The binder covers a helical surface on a bacterial zinc transporter, or possibly on one domain of it. Acidic side chains crowd much of this patch, mixed with serines, hydrophobic residues and a lysine at one end.

Target sequence: MNHHHHHEDTHIEDHDSLSEKEKLGKLFQYWIKHNEDHVKTYLEWSKKADIEGLKDVISILEEASELTMSINKLFKEAKKRLL

Starting nanobody: QVQLVESGGGLVQAGGSLRLSCAASGRTFLIKYMGWFRQAPGKEREIVGAIRWKLGGIYYADSVRGRVTISRDYAQNTVYLQMNSLKPEDTAVYYCAALPLGLFRNPLDPREYDYWGQGTQVTVSS

Predicted starting complex, target first:
């Protein structure tokens, strides 16, 4: 008889949904910054690989940097759409 | 998929200047290189220059070196070709092209470019 008196707080669920939206926005900001640091590191090591004459490794590190920047473009778009 | 739209072509006298623009839209996160190519009547399409879209390195063909500048507005997905000291032999249709991400790509080879604009005519009168 009282199963529908689970006062499942739909407003808490909506609030948790808004809380999850707010968390996701903060995660996008964190992920973007974290990825910017990765790009910086990959490019620093591509220069070191150049000194050692490791040309294919250089190309791979640069491609990884470009892919990471593309991920950040997606995250920036997703963050924009949260507003 | 990436769409490219060139603008800024036209008629200019020898010694003059012109600035071409290319706006990219769609899945622009796929772009590794943006290239400018040109094709004169009866000639093969040739590279003018290319820019590594995210990292910034620029190549210029020898035929135009010192007379053109490629620049970009990364935030607006737009690449520019500033042309100075124009000569009648610069008369051509100018194309913007995009080369997508991938390892060991050759930005000088037009066959590497998957996306092309419609072209904009540049005519240099003597």
């Amino acid at each position: 008889m009282n199963h529908h008196h689970h006062h499942e707080d739909t407003h808490i669920e909506d609030h948790d949904s808004l809380s999850e939206k707010e968390k996701l926005g903060k995660l996008f900001q964190y992920w973007i910054k974290h990825n910017e640091d990765h790009v910086k590191t990959y490019l620093e090591w591509s220069k070191k690989a150049d000194i050692e004459g490791l040309k294919d490794v250089i190309s791979i590190l640069e491609e990884a940097s470009e892919l990471t920047m593309s991920i950040n473009k997606l995250f920036k778009e997703a963050k924009k759409r949260l507003l | 998929q990436v769409q490219l739209v060139e603008s800024g072509g036209g008629l200019v006298q020898a010694g003059g200047s012109l600035r071409l623009s290319c706006a990219a839209s769609g899945r622009t996160f796929l772009i590794k290189y943006m290239g400018w190519f040109r094709q004169a009547p009866g000639k093969e399409r040739e590279i003018v220059g290319a820019i590594r879209w995210k990292l910034g390195g620029i190549y210029y063909a020898d035929s135009v070196r010192g007379r053109v500048t490629i620049s970009r507005d990364y935030a607006q997905n737009t690449v520019y070709l500033q042309m100075n000291s124009l000569k009648p032999e610069d008369t051509a249709v100018y194309y913007c092209a995009a080369l997508p991400l991938g390892l060991f790509r050759n930005p000088l080879d037009p066959r590497e470019y998957d996306y092309w604009g419609q072209g904009t005519q540049v005519t240099v009168s003597s």

The structures and binding outcomes here are computational estimates, and none has been measured. Residues are numbered sequentially along each chain, without an antibody numbering scheme. Each step mutates the nanobody and is compared with the running best, which at first is the starting design.

Problem: The binder's R52, in CDR2, forms salt bridges with the target's E62 and E66. Nearby K54 rests on target E66, M69 and S70 and hydrogen-bonds to S70. What follows from R to H at position 52 and K to R at position 54?

Solution: The calculation disfavors the pair and finds no reliable pose. Histidine is shorter than arginine and usually uncharged, so it may fail to hold the glutamates.

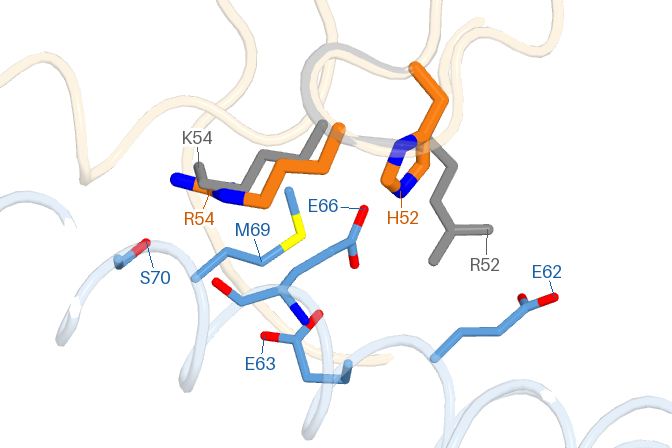
R to H at 52 and K to R at 54, laid onto the earlier pose near target E62, E66 and S70, with old side chains gray, new ones orange and target residues blue. Only one of the repeated predictions is pictured each time, with dashes for its possible hydrogen bonds; only those that persist from model to model count as bonds in the text.

Problem: Beside K54, the binder's L55 packs against target L43, E62 and E66, while L101 in CDR3 touches E66. How does the design take K to G at position 54, L to V at position 55 and L to Y at position 101?

Solution: The predicted loss is large, and the binder's placement becomes uncertain. Shrinking two neighboring side chains probably strips packing from CDR2, though the tyrosine could also contribute.

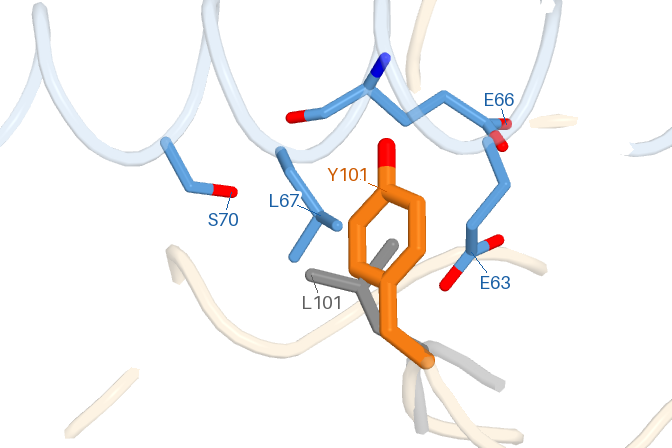
L to Y at 101, laid onto the earlier pose beside target E63, E66, L67 and S70.

Problem: The binder's K32, in CDR1, makes salt bridges with target E63 and E66. What happens with K to R at position 32, plus K to S at position 54, over target M69 and S70?

Solution: This step is disfavored, with no dependable model of the complex. Arginine keeps the charge but changes its shape, and serine offers little packing surface. Either might be responsible.

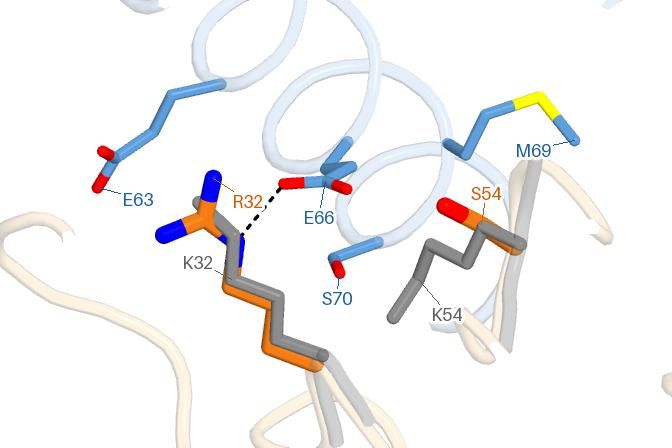
K to R at 32 and K to S at 54, with target E63, E66, M69 and S70.

Problem: Binder positions 54 and 101 both touch target E66. What about K to L at position 54 and L to P at position 101?

Solution: The result is a predicted loss, again without a trustworthy pose. Leucine gives up the lysine's hydrogen bond, and proline may bend CDR3 out of shape.

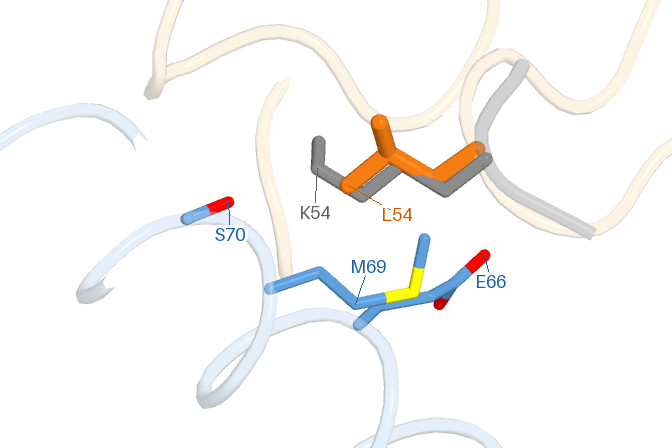
K to L at 54, with target E66, M69 and S70.

Problem: K54 still lies across target E66, M69 and S70, whereas the binder's L108, in CDR3, has no stable contact. What comes of K to F at position 54 and L to G at position 108?

Solution: The calculation favors this pair, and it becomes the running best. F54 loses the hydrogen bond but keeps the packing and extends it to target K73, while G108 stays off the target. A broad ring plausibly suits the methionine and the hydrocarbon stems of the charged residues, although an indirect effect of the glycine remains possible.

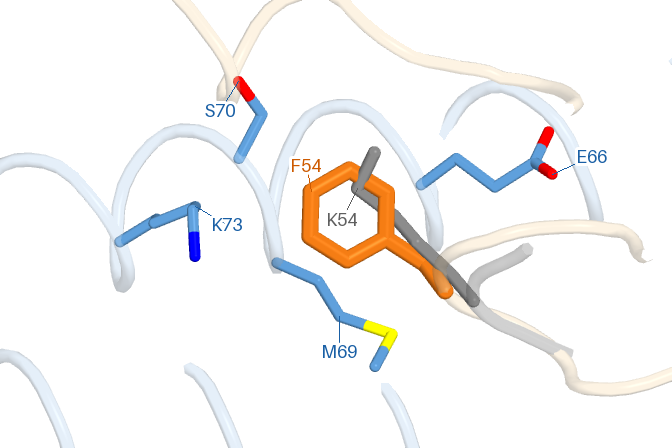
K to F at 54, with target E66, M69, S70 and K73.

Problem: The binder's K32 pairs with target E63 and E66, and L55 sits against L43, E62 and E66. How do K to R at position 32 and L to M at position 55 fare?

Solution: They are strongly disfavored, and no clear pose emerges. Both mutations conserve the general chemistry, which suggests that shape matters at one or both sites.

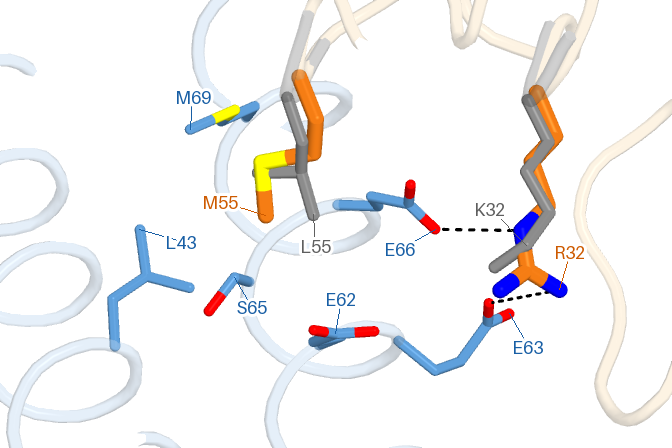
K to R at 32 and L to M at 55, with target L43, E62, E63 and E66.

Problem: The binder's F54 and L55 span the target from L43 to K73, and the backbone of G102 hydrogen-bonds to target E63. What is the effect of F to L at position 54, L to I at position 55 and G to S at position 102?

Solution: A large loss is predicted, with the docking left unresolved. Removing the ring, moving the branch at 55 or crowding the backbone at 102 could each disturb the fit.

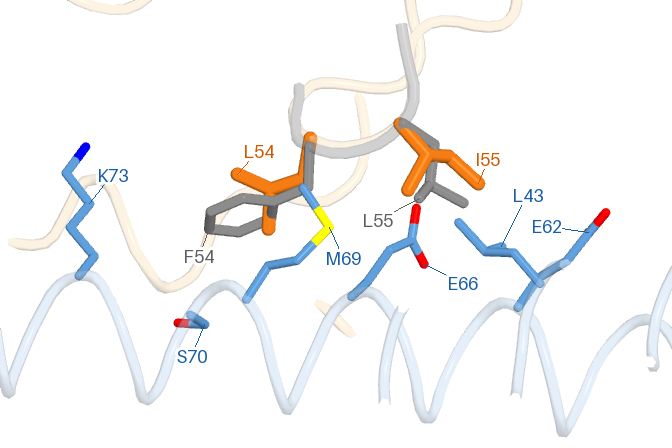
F to L at 54 and L to I at 55, with target L43, E66, M69 and K73.

Problem: The binder's F29 packs against target K73 and L74, its backbone bonded to S70. In CDR3, L103 touches target I60 and E63, and F104 covers D56 and S59. What do F to Y at position 29, L to M at position 103 and F to H at position 104 bring?

Solution: They bring a predicted loss. Y29 lets go of K73, M103 trades I60 for S59, and H104 leaves the target. The binder's F54 slips from S70 and K73 toward target V39, and R52 loses its packing on E62. New contacts from framework Y74 to target K73 apparently cannot make up for the loosened loops.

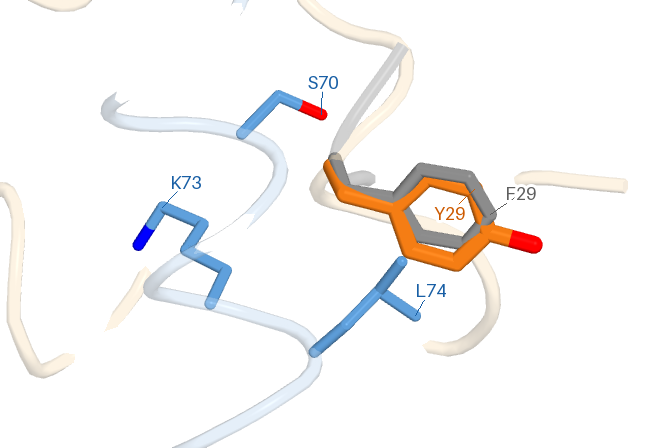
F to Y at 29, with target S70, K73 and L74.

Problem: Neither G57 nor L99 of the binder touches the target consistently, while F104 lies on target D56 and S59. What if we make G to S at position 57, L to I at position 99 and F to Y at position 104?

Solution: This is a predicted gain, and all three are carried forward. Y104 hydrogen-bonds to D56 while still resting on S59, which the binder's L103 now reaches too. S57 and I99 make no lasting contact. A hydroxyl that meets the aspartate is the likeliest explanation, though it is not tested alone.

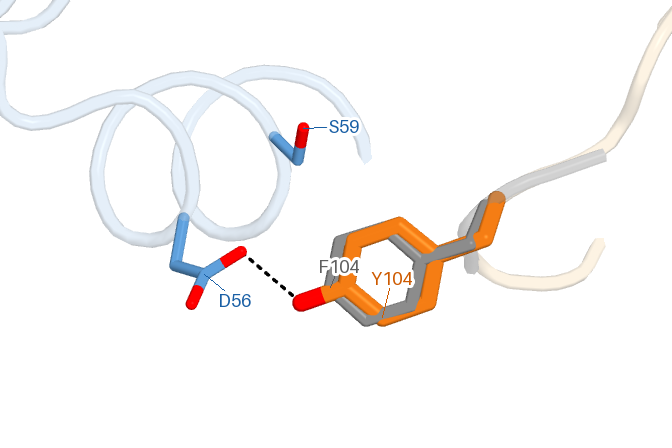
F to Y at 104, with target D56 and S59.

Problem: The binder's K32 bridges target E63 and E66, and L101 only grazes E63, E66, L67 and S70. How does this acidic stretch respond to K to R at position 32 and L to R at position 101?

Solution: The calculation strongly disfavors the pair. R32 hydrogen-bonds to target S70 in place of the salt bridges, R101 finds no steady partner, and contacts shift around binder residues F29, R52 and F54. Positive charge seems useful only where it can meet the glutamates.

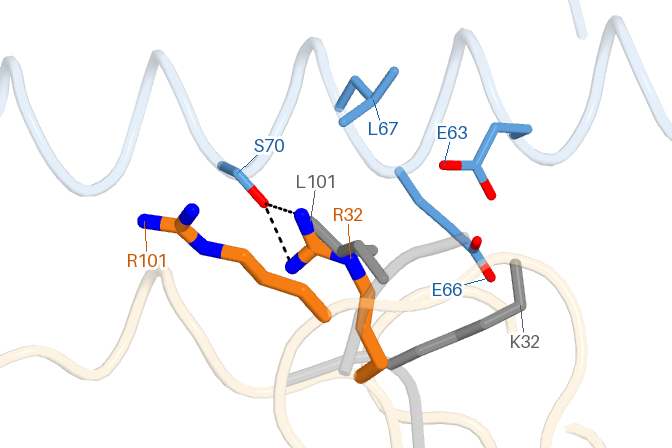
K to R at 32 and L to R at 101, with target E63, E66, L67 and S70.

Problem: The binder's T28 just brushes target K73, and P100 has no regular contact. What results from T to S at position 28 and P to L at position 100?

Solution: The pair is favored and joins the running best. Neither new residue holds the target, but framework Y74 now packs against target K73 and makes a backbone hydrogen bond with it, while F29 releases K73. The loops may settle differently, but these contacts do not clearly explain the gain.

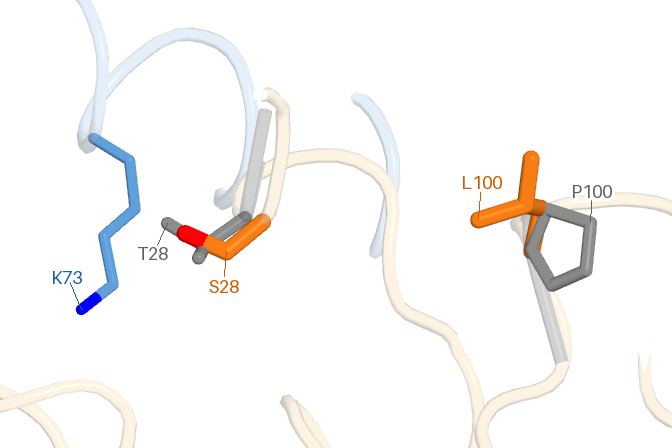
T to S at 28 and P to L at 100, with target K73.

Problem: The binder's L103 packs against target S59, I60 and E63, and Y104 bonds to D56. Where do L to F at position 103 and Y to R at position 104 lead?

Solution: They lead to a predicted loss. R104 forms a salt bridge with D56, but F103 retains only E63. The binder's L101 also leaves E66, and G102 loses its bond to E63. The new charge pair seems not to repay a poorly seated CDR3.

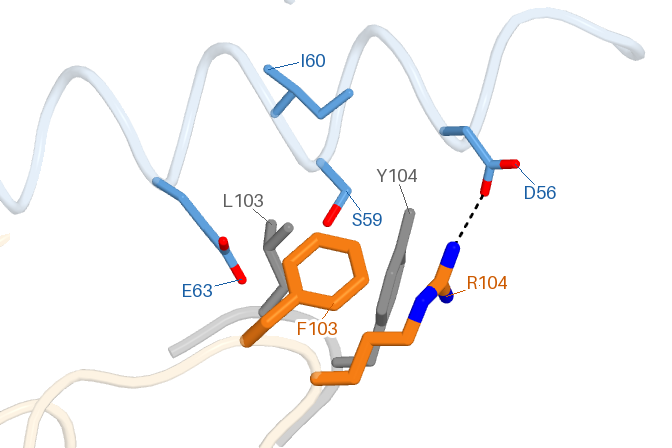
L to F at 103 and Y to R at 104, with target D56, S59, I60 and E63.

Problem: The binder's R52 engages target E62 and E66, and F54 covers E66, M69, S70 and K73. What happens with R to M at position 52 and F to K at position 54?

Solution: The step is heavily disfavored and yields no credible pose. Methionine cannot form salt bridges, and restoring the lysine probably sacrifices the ring's wider packing.

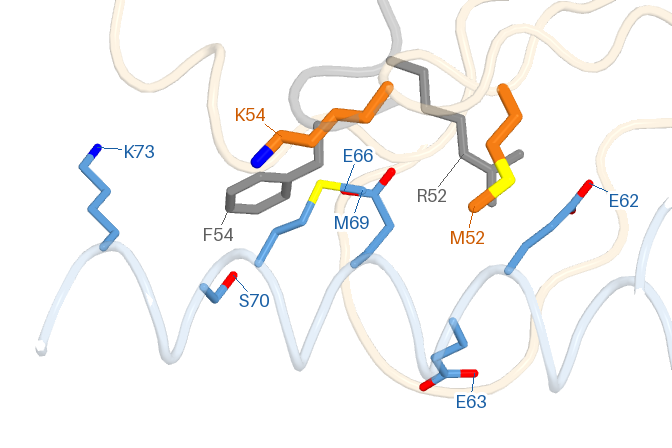
R to M at 52 and F to K at 54, with target E62, E66, M69 and K73.

Problem: The binder's G102 bonds to target E63 through its backbone, next to L103 on S59, I60 and E63. How do G to D at position 102 and L to T at position 103 compare?

Solution: The predicted loss is large. Both new residues come away from the target, and the binder also loses K32's bridge to E63, R52's packing on E62 and Y104's bond to D56. Aspartate is probably repelled by E63, and threonine may be too small and polar to replace leucine.

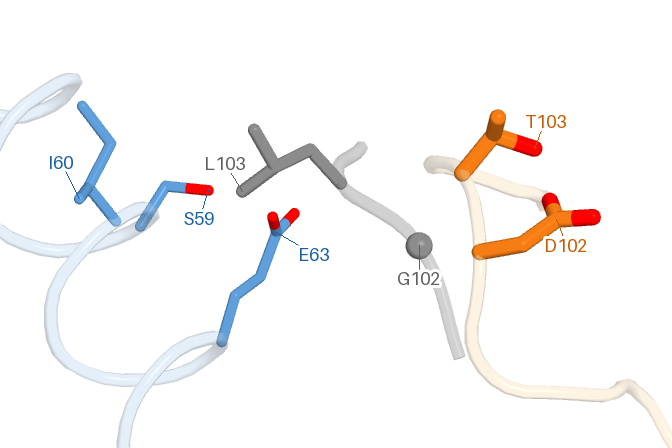
G to D at 102 and L to T at 103, with target S59, I60 and E63.

Problem: The binder's F29 touches target S70 and L74, R52 pairs with E62 and E66, and L55 reaches L43. What about F to L at position 29, R to L at position 52 and L to T at position 55?

Solution: The calculation goes strongly against them and cannot place the binder with confidence. Salt bridges and hydrophobic bulk are removed together, so any of the three may be at fault.

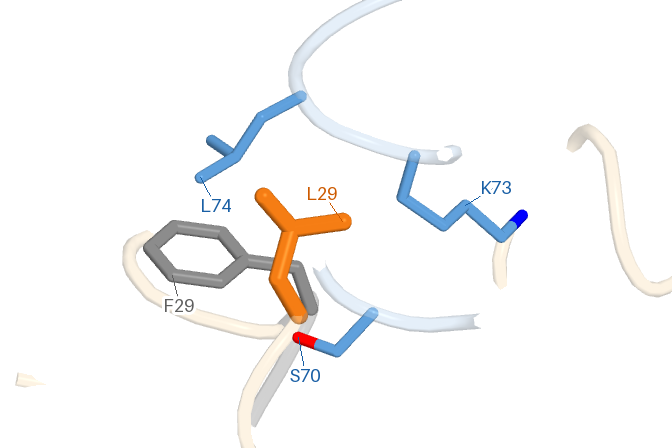
F to L at 29, laid onto the earlier pose beside target S70, K73 and L74.

Problem: The binder's F29 rests on target L74, Y104 bonds to D56, and R111 makes no persistent contact. What follows from F to Y at position 29, Y to F at position 104 and R to G at position 111?

Solution: A large predicted loss follows, with no settled pose. Phenylalanine cannot make the hydroxyl bond to D56, but earlier designs docked without it, so the other mutations probably contribute.

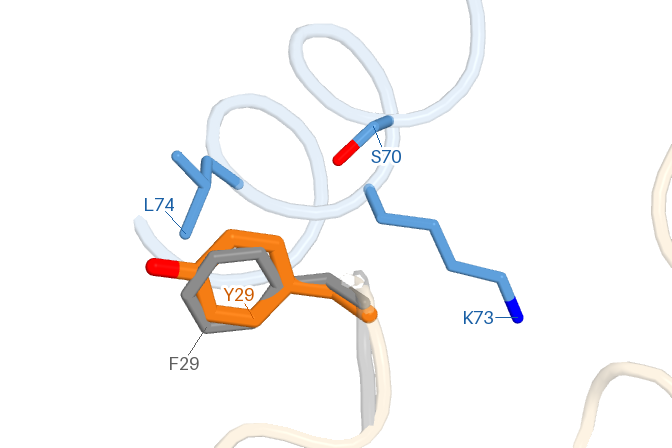
F to Y at 29, laid onto the earlier pose beside target S70, K73 and L74.

Problem: The binder's K32 holds target E63 and E66, while F54 stretches from E66 to K73. What is the outcome of K to Y at position 32 and F to R at position 54?

Solution: This pair is strongly disfavored, and its binding mode is uncertain. Tyrosine cannot replace the salt bridges, and arginine may bring an unwelcome charge near target K73.

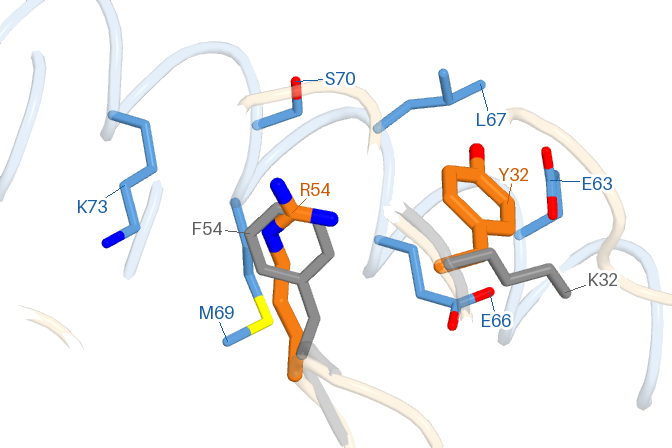
K to Y at 32 and F to R at 54, laid onto the earlier pose near target E63, E66, M69 and K73.

The best design overall carries S28, F54, S57, I99, L100, Y104 and G108. The calculation favors it by a wide margin over the start and models its interface with confidence.

Final nanobody: QVQLVESGGGLVQAGGSLRLSCAASGRSFLIKYMGWFRQAPGKEREIVGAIRWFLGSIYYADSVRGRVTISRDYAQNTVYLQMNSLKPEDTAVYYCAAILLGLYRNPGDPREYDYWGQGTQVTVSS

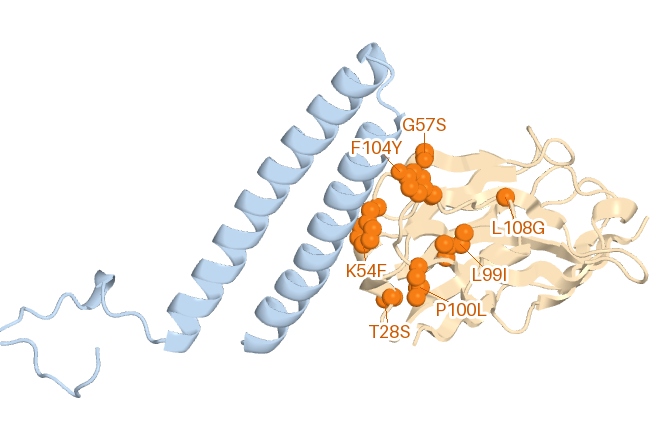
The final complex, with the target pale blue, the binder pale orange and side chains that differ from the start as orange spheres.

On this target, the predictions favor well-placed positive charges flanked by close packing. In the middle, the binder's K32 and R52 pair with target E62, E63 and E66. Around them, the favored design has an aromatic ring at 54 over target M69 and K73, leucine at 55 against L43, and leucine at 101 by E66. At one end, binder F29 meets target S70 and L74, while framework Y74 and N77 hold target K73. At the other, glycine at 102 lets the backbone bond to target E63, leucine at 103 covers I60, and tyrosine at 104 reaches D56.

The predictions argue against removing the central charges, putting an acid beside target E63, or assuming that arginine suits any spot near an acid. Even conservative swaps at binder positions 29, 32 and 55 appear only in disfavored designs. Every step combines mutations, so these preferences for individual positions remain inferences.